Designing a minibinder against Hsp15

How can one small protein cover exposed aromatic side chains while also accommodating the charged and polar groups around them? That is the problem posed by this site on the bacterial heat-shock protein Hsp15. Burying a ring is generally favorable, but taking water away from a charge is costly unless a partner replaces it.

Target sequence: MTDCESTVRVDKWLWATRIFKTRSLASESCKAGKVKVADLKAKPSREVTPGDIITVRKNGVNMRLKVLEIIEKRVGAKTVAEYLKDLTPEEDYAAAREHRKTMPQFSRSSSTPRPTRKERQAWEEFFAKENK

Starting binder, 64 residues with three helices: PYPPPEEMSDEELDRMIRVLKRVIRRAIREGHVPVAEMGLQYYGRYADDYDEYMEFYRAIMALQ

The predicted pose of the binder on its target:
Amino acid sequence: MTDCESTVRVDKWLWATRIFKTRSLASESCKAGKVKVADLKAKPSREVTPGDIITVRKNGVNMRLKVLEIIEKRVGAKTVAEYLKDLTPEEDYAAAREHRKTMPQFSRSSSTPRPTRKERQAWEEFFAKENK
Amino acid sequence: PYPPPEEMSDEELDRMIRVLKRVIRRAIREGHVPVAEMGLQYYGRYADDYDEYMEFYRAIMALQ
């Protein structure tokens, strides 16, 4: 029987264990319904404890992760295994890799590998407006 | 011309991803296929989110 004296928000834990690159990405994924704890959609603030099973839809994979220990600070890649056990079947990762090989791309997004001057100017205008 | 994601802080990466999504969505709303496609190419470099990439891709294809 585990004593639940401390917990951590699921979005923070997913960021701390490097499942998501940023806290915002983790929180947005929870809000989008891509994160579940015990098979229930989890708000970003949902607290988790050791032994919890977290499901994360990411990169075409339904990842299945066991919380080994809680942590509130982002750890280096080498130490992630102390906090998280990946229960995802390898065949699920393999299937996602196969889908990525067939992933469509815009090979004709321009008539050449480089965008035209007009396209680049339009890009700069769109980007500048949204970067404010 | 933009730094690779490995060289960015969490806050810089968050901002870049948010801006890229806004650019793609606006370009789709305005029917601007070249900008939407360029945005998606950048988005794939930074966001590492296959499902969202495919949603954008399908929306851009619907314009054509």

All structures and effects described here come from computation, not experiment. Each mutant is built on and compared with the reference, the best design so far. Edited residues always belong to the binder, and the residues they touch belong to the target.

The first mutant is D14N/V35Y/M54W. Asp14 hydrogen-bonds to the target's Thr22 and Ser24, Val35 rests against Ala122, Trp123 and Phe126, and Met54 lies on Met103 and Pro104. As a result of these edits, predicted affinity decreases sharply. No reliable bound arrangement emerges, so crowding by the two new rings is only a guess.

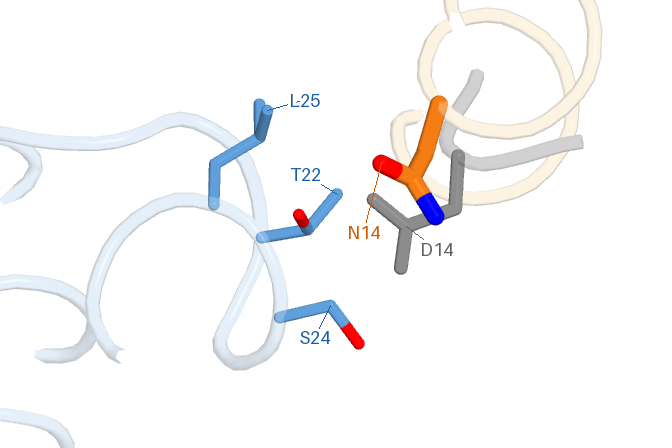
D14N beside target Thr22, Ser24 and Leu25, with the old side chain gray, the new one orange and target residues blue. Dashes in these pictures mark polar contacts in a single prediction; the description keeps to bonds found in a majority of the models.

In L20R/Y57L, the original leucine touches the target's Trp123, and the tyrosine covers Pro104 and Phe106. This variant shows poorer predicted binding. Its placement is uncertain, but adding charge to one hydrophobic contact and shrinking another could both be costly.

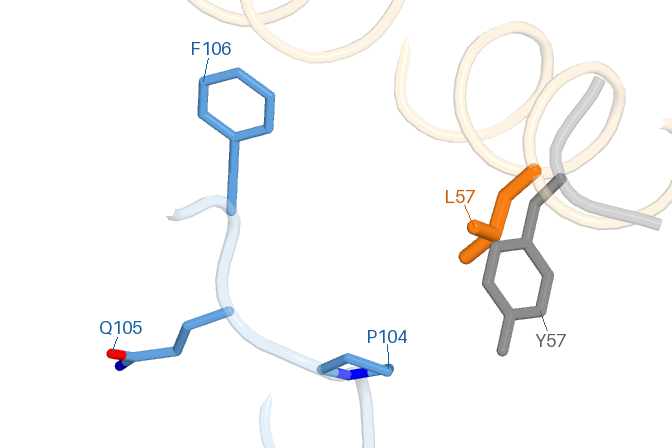
Y57L near target Pro104, Gln105 and Phe106.

Y2F/V19F/I60Y alters Tyr2, which hydrogen-bonds to the target's Trp123 and touches Phe127; Val19, which meets Phe127, Glu130 and Asn131; and Ile60, which meets Phe106. With these edits, the binder appears in the model to bind much less tightly. There is no dependable structure to inspect, though phenylalanine necessarily lacks tyrosine's hydrogen-bonding hydroxyl.

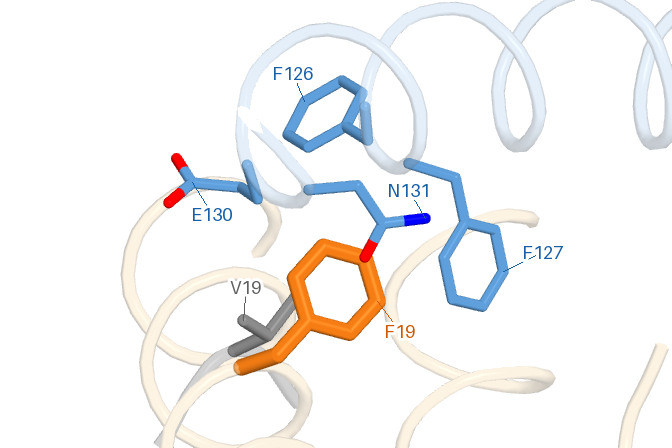
V19F near target Phe127, Glu130 and Asn131.

V19F/L20A/L40F combines the same Val19 replacement with edits to Leu20, on the target's Trp123, and Leu40, on Phe106. This binder is predicted to grip the target far worse and cannot be placed with confidence. Both mutants containing Phe19 fare badly, suggesting that a ring is too bulky there, although neither isolates it.

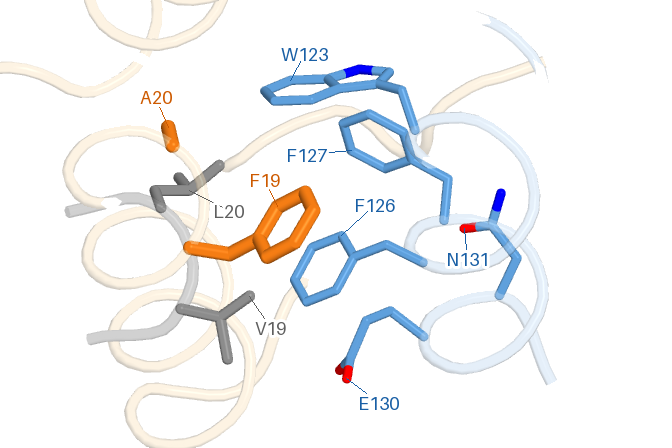
V19F and L20A near target Trp123, Phe127 and Asn131.

D10E/L40F revisits Leu40 and lengthens Asp10, which hydrogen-bonds to the target's Trp15 and touches Thr22. As a result, predicted affinity holds. Glu10 keeps both contacts and adds a salt bridge to Arg74, while Phe40 still meets Phe106. Both seem tolerated, but neither is carried forward.

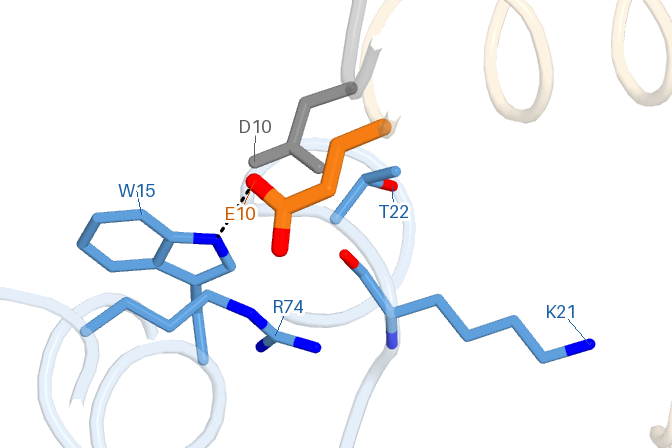
D10E among target Trp15, Thr22 and Arg74.

V23I/A27F/M38V edits the first two helices. Val23 touches the target's Trp123, Phe126, Phe127 and Glu130, Ala27 touches Phe126, and Met38 spans Pro115, Glu119 and Trp123. The variant shows poorer computed binding. Ile23 loses Glu130, Phe27 meets Ala122 and Trp123, and Val38 reaches only Pro115. The binder's Arg26 also loses its salt bridge to Glu130, so the new side chains may shift how the helices meet.

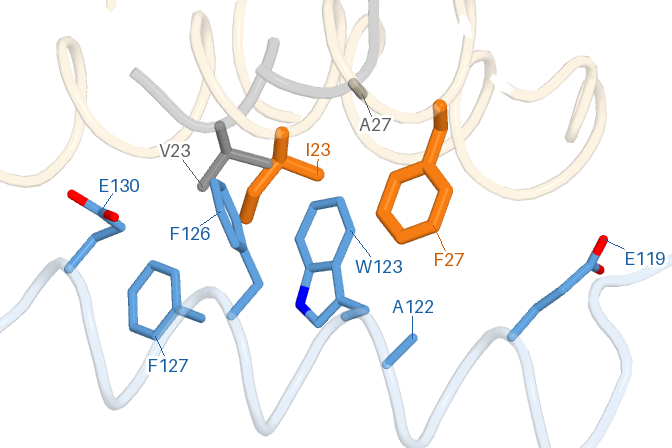
V23I and A27F facing target Ala122, Trp123, Phe126 and Phe127.

D49P/Y57W replaces a loop aspartate paired with the target's Lys34 and the tyrosine over Pro104 and Phe106. With these edits, the modelled binder appears to bind just as tightly, and the reference stays. Pro49 makes no lasting contact, and Trp57 retains Pro104. The aspartate's salt bridge therefore looks dispensable.

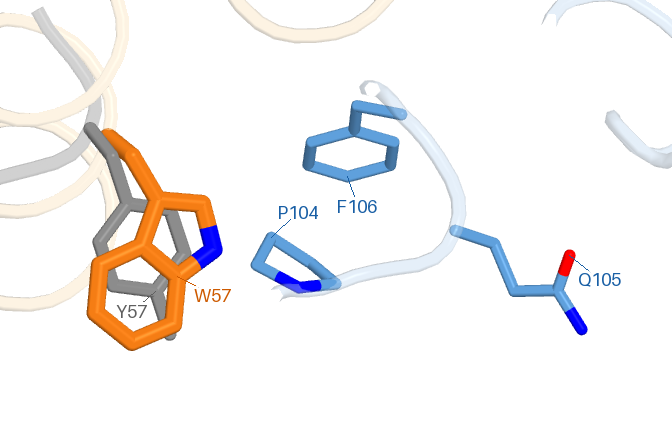
Y57W beside target Pro104, Gln105 and Phe106.

Q41L/Y42M sits in the second helix, where Gln41 grazes the target's Phe106 and Tyr42 leans on Trp123. This binder is expected to grip about the same and is not kept. Leu41 finds no steady partner, while Met42 maintains the Trp123 contact, which apparently does not require a ring.

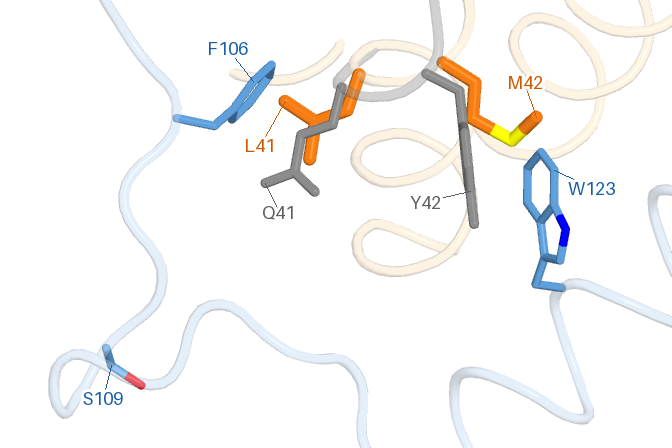
Q41L and Y42M with target Phe106, Ser109 and Trp123.

Y2E/V35Q changes two neighbors of the target's Trp123: Tyr2, which hydrogen-bonds to it, and Val35, which also touches Ala122 and Phe126. As a result, computed affinity decreases steeply. No trustworthy complex is obtained, but polar replacements plausibly suit this aromatic surface poorly.

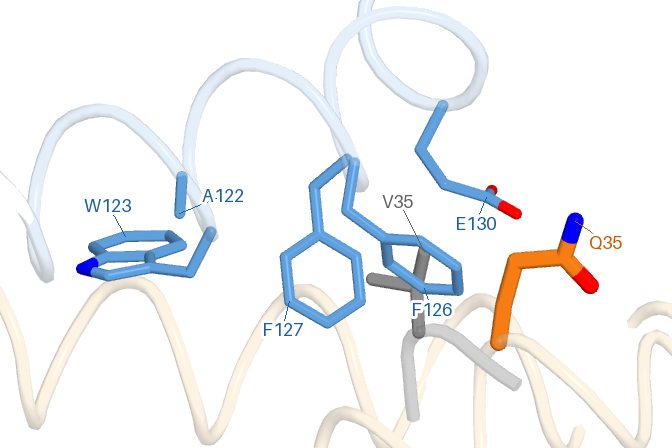
V35Q near target Ala122, Trp123 and Phe126.

In E37K/Y50E, the old glutamate lies against the target's Phe106, and the tyrosine against Asn59, Arg100 and Met103. The variant shows better predicted binding and becomes the reference. Lys37 still touches Phe106, while Glu50 keeps Asn59 and Met103 and forms a salt bridge with Arg100. That charge pair is an attractive explanation, though the two edits cannot be separated.

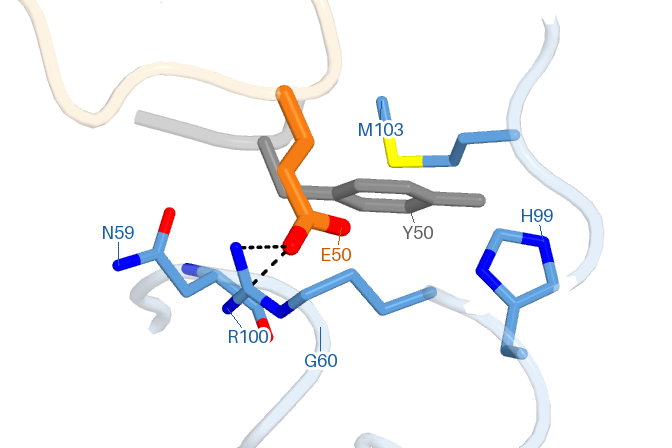
Y50E among target Asn59, Arg100 and Met103.

V19T/V23I/G44M edits the two first-helix valines facing the target's Phe127 and Glu130, plus a glycine with no stable contact. With these edits, the binder appears in the model to bind more tightly, and all three are carried forward. Thr19, shaped much like valine, preserves its packing and adds a hydrogen bond to Asn131. Ile23 retains valine's partners, and Met44 only brushes Arg100. The binder's Asp48 now pairs with Arg100 too, and Glu50 gains a backbone hydrogen bond to Asn59, so the benefit may be spread across both patches.

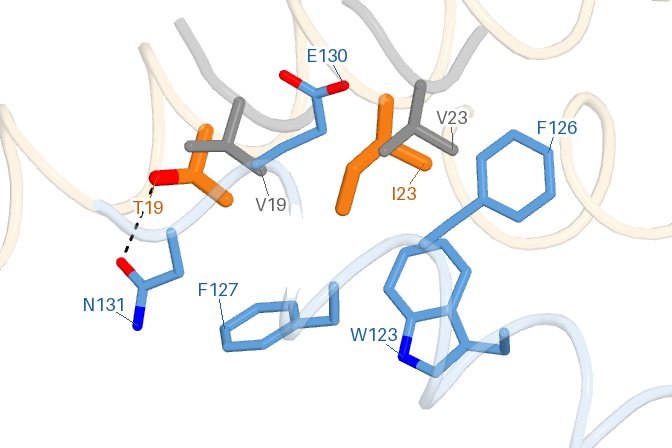
V19T and V23I facing target Trp123, Phe126, Phe127, Glu130 and Asn131.

T19S/D51I/M54K trims Thr19, on the target's Phe127, Glu130 and Asn131, and replaces Asp51, now paired with Lys34, and Met54, on Met103 and Pro104. This binder is predicted to grip far worse. Ser19 keeps the Asn131 hydrogen bond but loses the packing, Ile51 cannot form a salt bridge, and Lys54 trades its nonpolar contacts for a hydrogen bond to His99. Hydrogen bonds seem a poor substitute for what is lost.

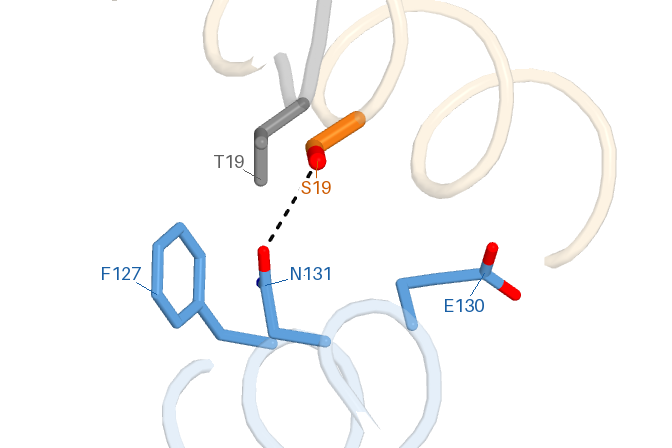
T19S beside target Phe127, Glu130 and Asn131.

T19L/H32I/D48Q changes Thr19 again, along with two loop residues: His32, on the target's Phe126, and Asp48, bonded to Asn59 and Arg100. As a result, predicted affinity decreases greatly. Leu19 keeps the packing without the hydrogen bond, and Ile32 still meets Phe126. Gln48 abandons its partners for Lys21 and Lys58. The lost polar links probably contribute.

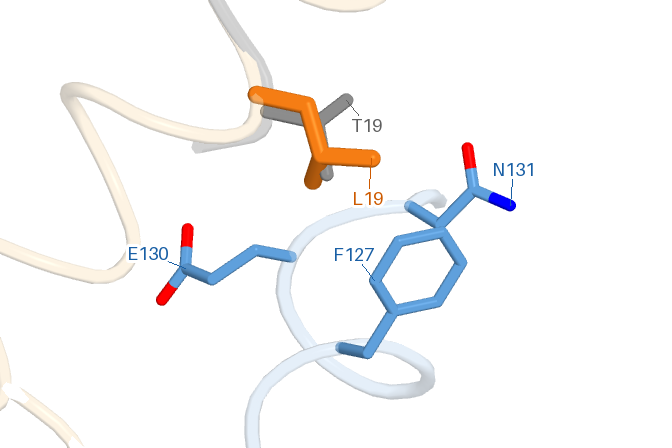
T19L beside target Phe127, Glu130 and Asn131.

I23G/Y53L/Y57Q replaces the isoleucine set among the target's Trp123, Phe126 and Phe127, and two tyrosines lining Met103 through Phe106. The variant shows much poorer computed binding. Gly23 hardly reaches the rings, Leu53 loses both Met103 and a hydrogen bond to the Pro104 backbone, and Gln57 retains only Phe106. Reduced burial is the likely cause, and glycine may also loosen the helix.

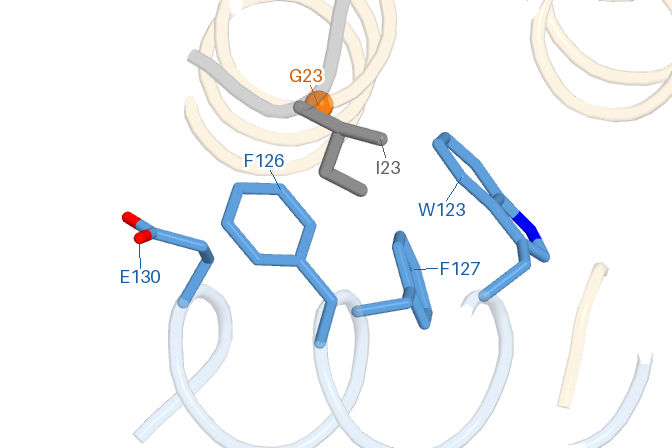
I23G facing target Trp123, Phe126, Phe127 and Glu130.

In K37Q/D48G, the lysine touches the target's Phe106, and the aspartate links to Asn59 and Arg100. With these edits, the modelled binder appears to bind less tightly. Gln37 keeps its contact, and Gly48 keeps the backbone hydrogen bond to Asn59. Suspicion falls on the missing Arg100 salt bridge, or on a floppier loop.

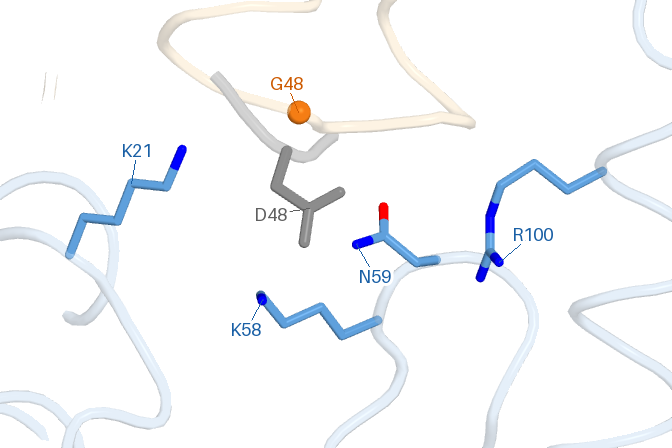
D48G near target Lys58, Asn59 and Arg100.

R26Q/M38Y/G39M alters Arg26, which lies along the target's Phe126 and Lys129 and pairs with Glu130; Met38, on Pro115 and Trp123; and Gly39, which skims Trp123. This binder is expected to grip much worse. Gln26 disengages, and Tyr38 keeps only Pro115. Met39 now presses on Trp123, while the binder's Tyr2 loses its hydrogen bond to that ring, perhaps because the added bulk disturbs the fit.

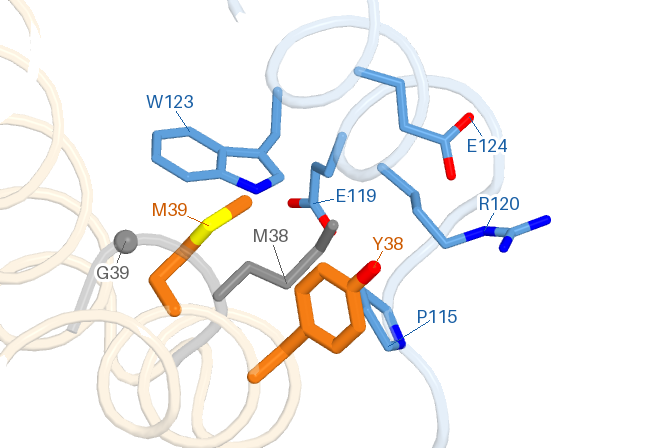
M38Y and G39M near target Pro115, Glu119 and Trp123.

K37Q/E55I/M61A changes Lys37 and Met61, both on the target's Phe106, and Glu55, which has no regular partner. As a result, predicted affinity increases, and this mutant becomes the reference. Gln37 and Ala61 still touch Phe106, and Ile55 remains unengaged, so the contacts do not explain the gain. The presence of K37Q here does strengthen the case against D48G in the earlier pairing.

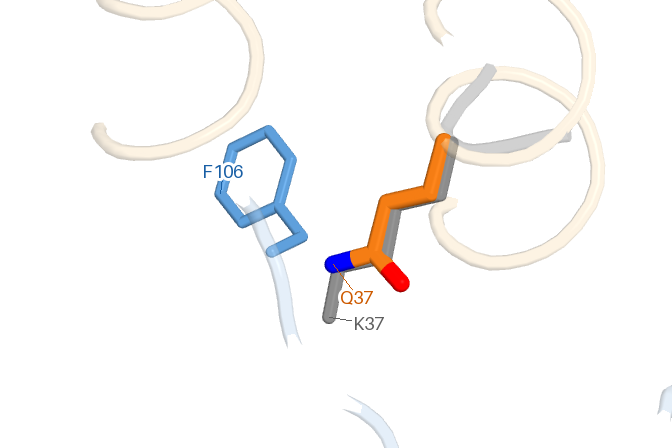
K37Q beside target Phe106.

L13A/H32V edits Leu13, against the target's Lys21 and Thr22, and His32, against Phe126. The variant shows poorer predicted binding. Ala13 scarcely reaches Thr22, whereas Val32 still meets Phe126. Lost leucine packing is a reasonable explanation, although both mutants that replace His32 do worse.

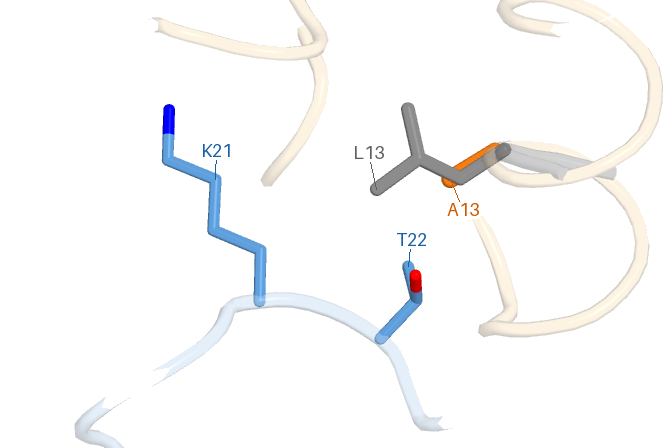
L13A beside target Lys21 and Thr22.

R15E/M38V/Y53I replaces Arg15, just within reach of the target's Asn131 and Lys132; Met38, on Pro115, Glu119 and Trp123; and Tyr53, on Met103 and Pro104. With these edits, the binder appears in the model to bind far less tightly. Glu15 has no stable contact, Val38 keeps methionine's partners, and Ile53 moves to Phe106, giving up the hydrogen bond to Pro104. The binder's Tyr2 and Met16 also leave Phe127, suggesting a wider loss of fit.

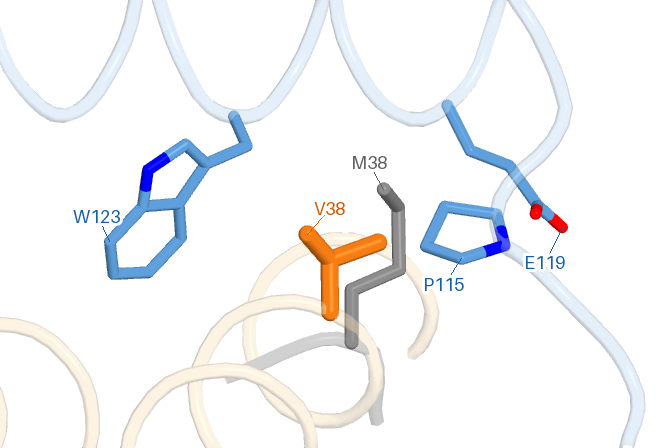
M38V near target Pro115, Glu119 and Trp123.

The best design overall carries V19T/V23I/E37Q/G44M/Y50E/E55I/M61A. It is predicted to bind far better than the starting binder, and its interface is modelled with confidence.

Final sequence: PYPPPEEMSDEELDRMIRTLKRIIRRAIREGHVPVAQMGLQYYMRYADDEDEYMIFYRAIAALQ

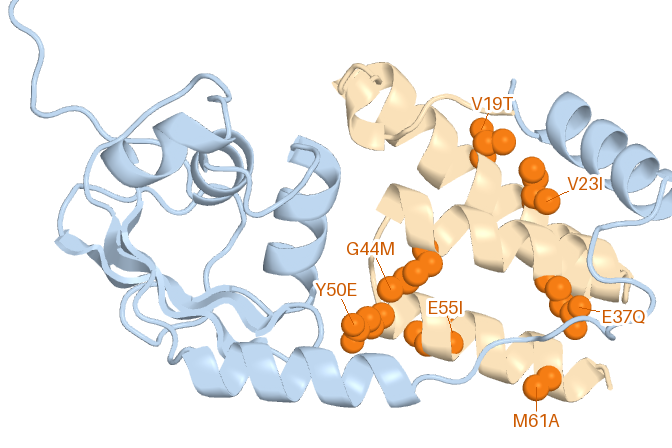
The final complex, with the target pale blue, the binder pale orange and side chains that differ from the start as orange spheres.

The predictions favor a binder that covers the target's Trp123, Phe126 and Phe127 with closely fitted nonpolar side chains, here Leu20, Ile23, Ala27, Val35 and Met38. At the rim, they favor residues that both pack and make a polar link: the binder's Tyr2 to Trp123, Thr19 to Asn131, and Arg26 to Glu130. Along the target's Met103 through Phe106, they favor Tyr53, Met54 and an aromatic residue at binder position 57, while alanine suffices at 61.

Charge seems most useful opposite the target's Arg100, where the predictions favor acidic residues at binder positions 48 and 50. Other salt bridges can come or go with little computed effect. Around the target's Thr22, the favored design retains Leu13 for packing and Asp10 and Asp14 for hydrogen bonds.

The changes to avoid appear to be large rings at binder positions 19, 27, 35 and 38, polar replacements at 20 and 35, and smaller side chains at 13, 23 and 53. Because every mutant combines edits, these preferences for individual positions remain inferences from the predictions.